The target was the small subunit of 3-isopropylmalate/(R)-2-methylmalate dehydratase from Bacillota.

Target sequence: MEFKGKVYKYGKNVDTDVIIPARCLTTKVESELAKHCMEDIDSEFASTVEDGDIIMGDTNFGCGSSREQAVIAIRGSKVRLVAAKSFARIFYRNCVNNGICPLEIGDDLYDRINHKDVVSFNITTGKCRNHTTGEDLAFEPMTGRVLELLQDGGIIESVRKEMAEKA

Starting minibinder: SEGETEEEQVERLKKLLKKFDEAADESKSLKEFLRKMKEIGKKEAKGDEILILLLKKYLRFEGEKMGVDTEEYMKAVDEIVDSLV

In silico complex, binder last:
């Protein structure tokens, strides 16, 4: 399972209010939320993000209040992978439930990828290529139930897929 | 099932998923979490195959993430699921 796109690189403690401001929570419409994704720390994100682009963070990505709209805004931006050194527990679960890959990365990988670098991640092999620098990097591959749910497109889609196969 | 649109089915699943998330967030121990999940299952999912499947997948995902996905945990999951059929 491979992801490839431009990396939008951020720092520590990117909280849910940073991901989607409270003033934007009047809607659950993906396309409307996406227009405001990250806008308080990166005014260029919403206007420059392309399908398959990647959000990257340092530690504690998705901290703060529990906001499903944060993950919906990310999905509406057509981002499918968020790579971070660590995630807040509730945000991680919201990602997997909504089919967004929350990839844990190490210090070395974080340090060797710059903002707007074009990068590919293969989450089943643990291989990362920085296409901008030509470097080959590694991370811990995803396995088990989390990988299965992500391959199905989230827990709801996984359930619906299995029920359809029984029919 | 019959007469239920795809959108209605997804909404039922989302409503139940929110209740599971609340139980996970409120619970201070594995024992408390499993007790709450069993109670939610009896009230909301009993006799409903798609909702029982959601509960089963949720419990297995949470067990793996918490690092408690042992034979004992899996047996407890199976017992909860069997009680709802």

Nothing here was measured: both the structures and the effects on binding were computed predictions.

The variant carrying K14F+K57Q was predicted to underperform the starting design. In the binder's third helix, K57 had formed a salt bridge with target E162 and a hydrogen bond with S158. Glutamine hydrogen-bonded to target R145 and E162 instead, but could not supply the charge pairing. F14, in the first helix, kept touching target I156 and also reached E68. The lost salt bridge was a plausible cost, though neither edit was tested alone.

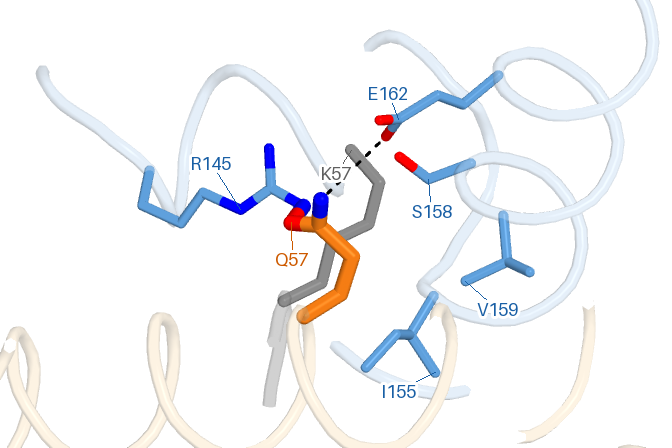
K57Q beside target R145, I155, S158, V159 and E162, with the old side chain gray, the new one orange and target residues blue. Dashes in these pictures mark polar contacts in a single prediction; the text follows the consensus of the predictions, so the two can differ.

With L53H+L54Y applied, predicted binding fell sharply. Both leucines had rested against a target helix, binder L53 on V159, E162 and M163, and binder L54 on I155 and V159. The model could not place this variant reliably, so there were no new contacts to interpret. Bulkier, more polar rings may have fitted this largely hydrophobic surface poorly.

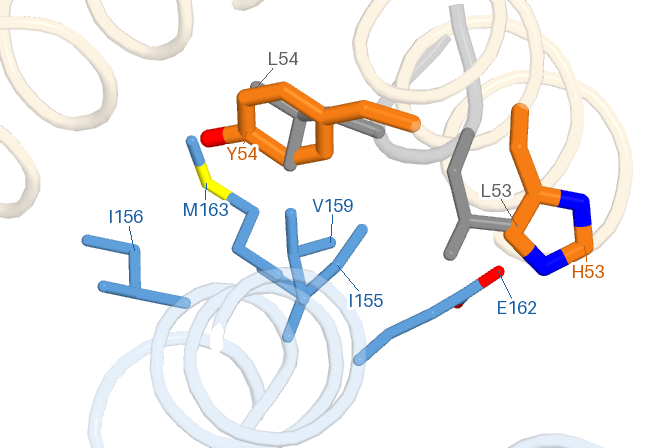
L53H+L54Y with target I155, I156, V159, E162 and M163.

In the model, K18Y+F61V left the binder about as good at binding as before. Binder F61 had covered target V96, V146 and L149, whereas the smaller valine reached only L149. Binder position 18, previously without a consistent contact, gained a hydrogen bond to target E68. Either that gain offset a loss, or the aromatic ring at 61 was dispensable. Neither edit was kept.

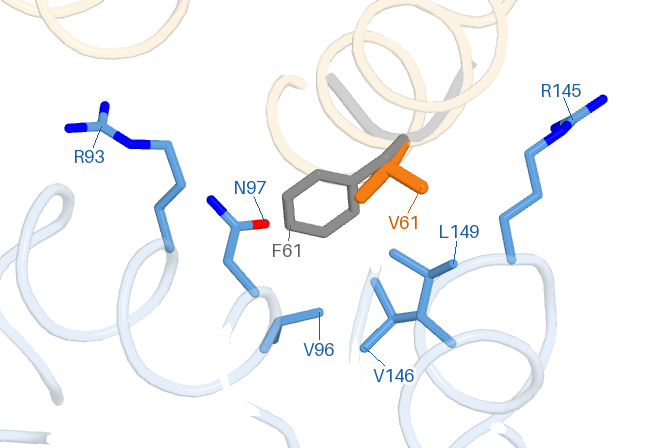
F61V among target R93, V96, N97, R145, V146 and L149.

The binder was next altered by R60V+E64K, and its predicted grip loosened. Binder E64 had hydrogen-bonded to the backbone of target R145 and V146, where a carboxylate could accept bonds from amide groups. Lysine lost those bonds and put a positive charge beside R145. That probably outweighed any relief from removing the binder's R60, which had also sat near that arginine, and the new salt bridges elsewhere.

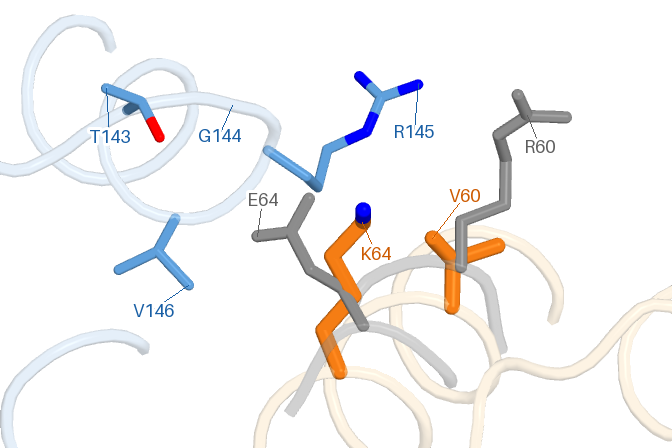
R60V+E64K next to target T143, G144, R145 and V146.

The variant with Q9E+A45G roughly matched the working design in predicted binding and was set aside. At binder position 9, a hydrogen bond to target R160 became a salt bridge, while position 45, in the second helix, had no lasting target contact either way. Binder E6 already paired with R160, so another acid may have added little.

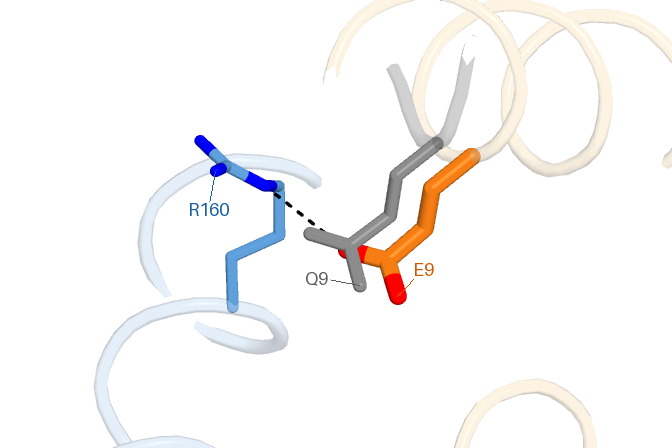
Q9E facing target R160.

With R60E+K65M applied, predicted binding improved, and this became the working design. Glutamate at binder position 60 turned a like-charge encounter with target R145 into a salt bridge. Binder K65 had touched target Y92 and hydrogen-bonded to the R89 backbone; methionine gave up that bond but lay against R89, Y92 and R93. Binder E62 also gained a salt bridge to R89. Both edits removed positive charge near target arginines, a likely benefit whose credit could not be divided.

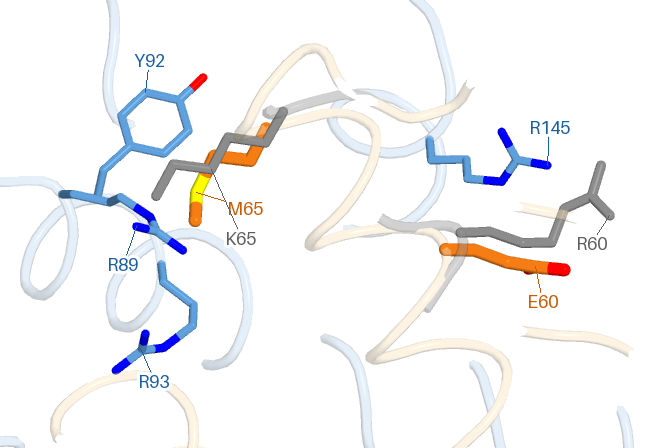
R60E+K65M with target R89, Y92, R93 and R145.

F61L on its own appeared to make the binder better at binding in the model, and it was carried forward. In the working design, phenylalanine had touched target R93, V96, V146 and L149, while leucine kept only V96 and L149. The smaller footprint did not explain the gain. Leucine may simply have fitted this hydrophobic patch more comfortably than a rigid ring.

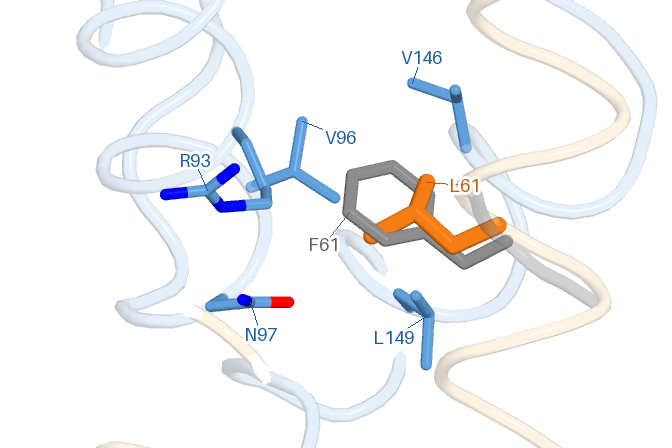
F61L against target R93, V96, N97, V146 and L149.

The binder was then given I50L+E60D, and its computed grip stayed about the same. Leucine at binder position 50 met target V159 and M163 just as isoleucine had, and aspartate at 60 preserved the salt bridge to target R145 despite its shorter reach. Both swaps conserved the chemistry, and neither was adopted.

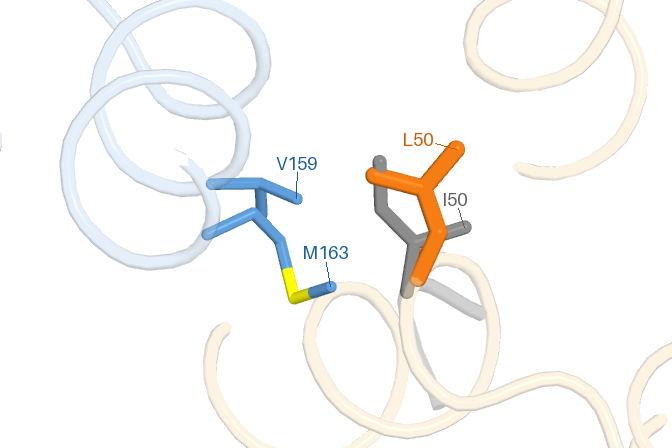
I50L beside target V159 and M163.

The variant carrying A24Y+E60F was predicted to bind less well than the working design. Binder A24 had only grazed target R89 and R93, and tyrosine lay against R89 and hydrogen-bonded to it. Phenylalanine at 60, however, touched target R145 without pairing with its charge. Binder Y58 and E62 also lost polar contacts to target R93, so the tyrosine may have disturbed its neighborhood as well.

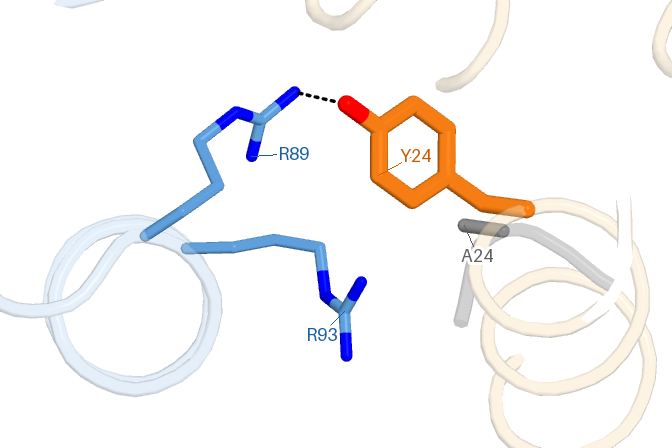
A24Y near target R89 and R93.

With L53P+L61F applied, modelled binding was reduced. Proline at binder position 53 hardly reached target V159, E162 and M163, and binder E49 lost its salt bridge to target K166. Proline lacks the backbone NH that a helix uses, so local distortion was plausible. Restoring F61 brought back contact with target R93 and V146, but also undid an edit that had helped by itself.

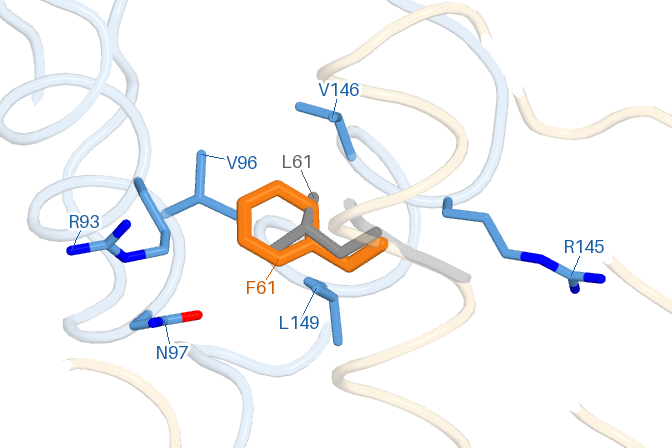
L61F among target R93, V96, N97, R145, V146 and L149.

In the model, E60Q+L61F left the binder worse at binding. Glutamine at binder position 60 stayed against target R145 but lost the salt bridge, and binder E62 lost its pairing with target R93. F61 again spread over more of the target than leucine had. Since leucine had already beaten it in a direct comparison, the reversal alone could have accounted for the decline.

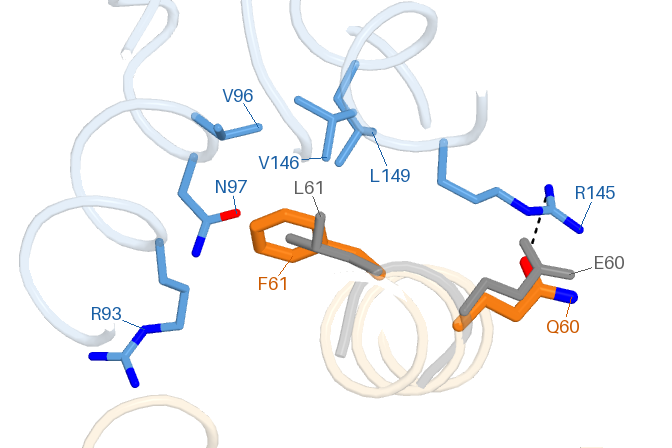
E60Q+L61F with target R93, V96, N97, R145, V146 and L149.

The binder was altered by L17I+L53M, with little change in its predicted grip, so the working design stood. Isoleucine at binder position 17 retained target I156 but lost I155. Methionine at 53 covered the same target residues as leucine and extended to K166, suggesting that a flexible hydrophobic chain was acceptable there.

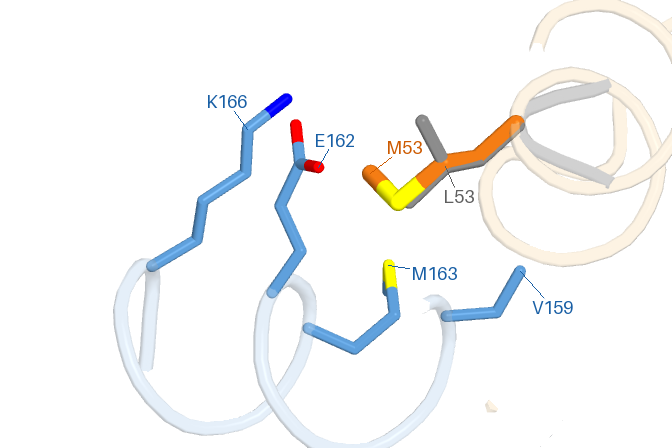
L53M along target V159, E162, M163 and K166.

The variant with L53Y+E64L fell far short of the working design in predicted binding. Binder Y53 still touched target V159, E162 and M163, but nearby binder K57 lost its hold on target S158. Leucine at 64 could not hydrogen-bond to the backbone of target R145 and V146, and only brushed V146. As with E64K, losing those backbone bonds accompanied a worse prediction.

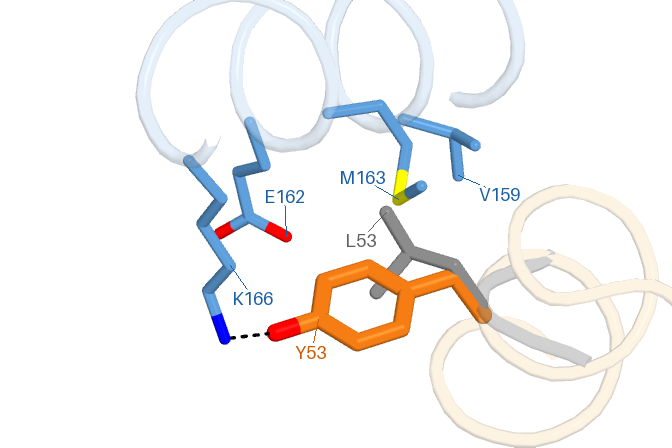
L53Y beside target V159, E162, M163 and K166.

With D25Y+E60Q applied, predicted binding was roughly maintained, and the pair was not kept. Tyrosine at binder position 25 stayed on target I90 but gave up the salt bridge to R93, which binder D21 still provided. Q60 hydrogen-bonded to target R145 this time. Apparently neither replaced acid was essential, and a neutral polar residue could serve at 60.

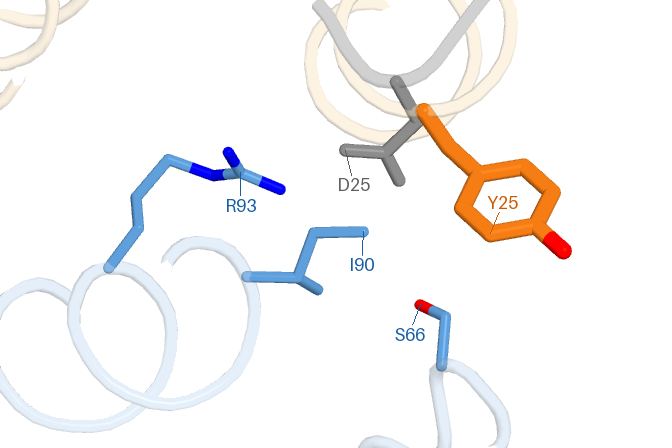
D25Y near target S66, I90 and R93.

In the model, K14R+L17R left the binder neither clearly better nor worse at binding, and the working design was unchanged. Binder R14 made only glancing contact with target I156. R17 abandoned leucine's contacts with target I155 and I156 and formed a salt bridge with target E68, possibly trading hydrophobic contact for a charge pair of similar value.

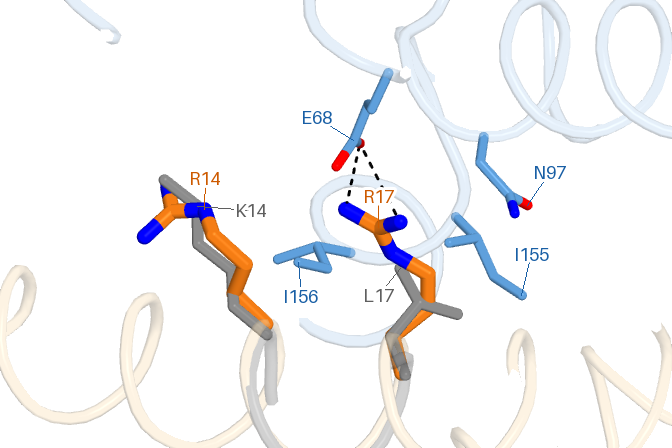
K14R+L17R with target E68, N97, I155 and I156.

The binder was altered by L53Y alone, and its predicted grip weakened. Tyrosine kept leucine's target neighbors and even added a hydrogen bond to E162, yet binder K57 again lost its bond to target S158. The ring may have been too bulky for the two helices to sit together as before. The decline was milder than with L53Y+E64L, suggesting that E64L had done harm of its own.

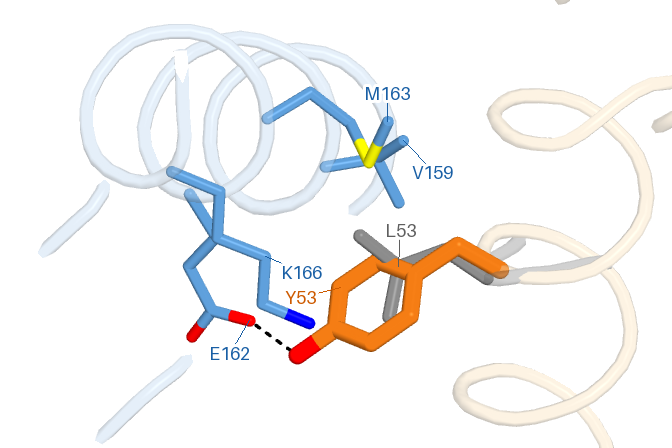
L53Y with target V159, E162, M163 and K166.

The variant carrying A24S+I50A was predicted to outperform the working design and replaced it. Serine at binder position 24 hydrogen-bonded to target R89 and R93, which alanine had scarcely reached. Alanine at 50 kept target M163 but released V159, while binder L13 gained V159 and, along with Q9, lost contact with target R160. The small hydroxyl may have suited the arginines, or the trimmed side chain may have let the helices settle; the edits were not separated.

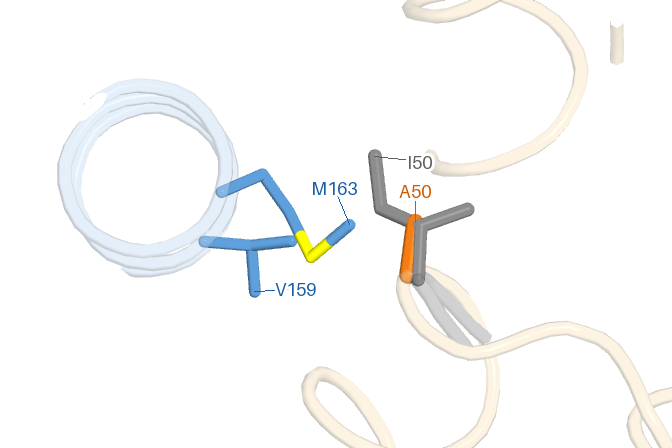
I50A beside target V159 and M163.

With L13I+E62D applied, predicted binding was reduced, and both edits were dropped. Isoleucine at binder position 13 kept target I156 but lost V159, and binder V10 lost contact with target R160. The shorter acid at 62 paired with target R93 instead of R89. Although both swaps were conservative, branching and reach may have mattered here.

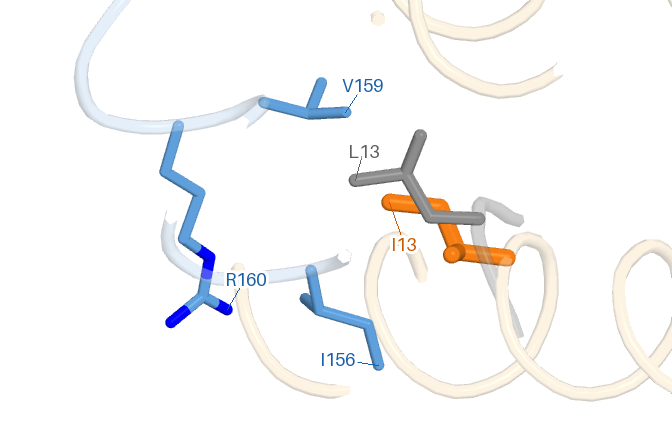
L13I near target I156, V159 and R160.

The best design overall carried A24S+I50A+R60E+F61L+K65M. It was predicted to bind far better than the starting design, with a confidently modelled interface.

Final sequence: SEGETEEEQVERLKKLLKKFDEASDESKSLKEFLRKMKEIGKKEAKGDEALILLLKKYLELEGEMMGVDTEEYMKAVDEIVDSLV

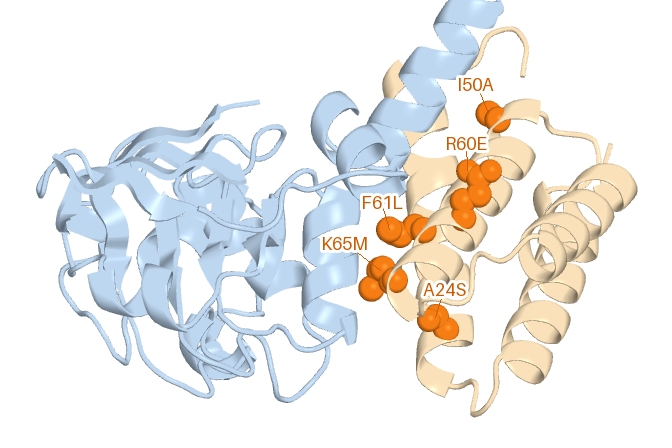
The whole final complex, with the target pale blue, the binder pale orange and side chains that differ from the start as orange spheres.

Taken together, the predictions favored a binder whose first and third helices laid modestly sized hydrophobic side chains against target I155, I156, V159 and M163. Binder L13, L53 and L54 did much of this, with methionine tolerated at 53 and alanine sufficient at 50. Position 17 was more forgiving. Against target V96 and L149, leucine at binder position 61 was preferred to phenylalanine, despite touching less.

Around those patches, the predictions favored acidic or neutral partners for the target's arginines. Near target R89 and R93, the best design used D21, D25 and E62 for charge pairing, S24 and Y58 for hydrogen bonds, and M65 for nonpolar contact that extended to target Y92. Facing target R145, binder position 60 suited glutamate or aspartate, with glutamine tolerated in one pairing. Binder E64 looked especially worth keeping for its bonds to the backbone of target R145 and V146. On the far side of the site, binder K57 paired with target E162 and bonded to S158, while binder E6 and E49 paired with target R160 and K166.

The predictions argued most directly against tyrosine at binder position 53 and phenylalanine at 61. Evidence from combined edits also discouraged proline at 53, rings at both 53 and 54, replacing E64 or K57, and positive charge facing the target's arginines. Extra contacts alone were a poor guide to better predicted binding.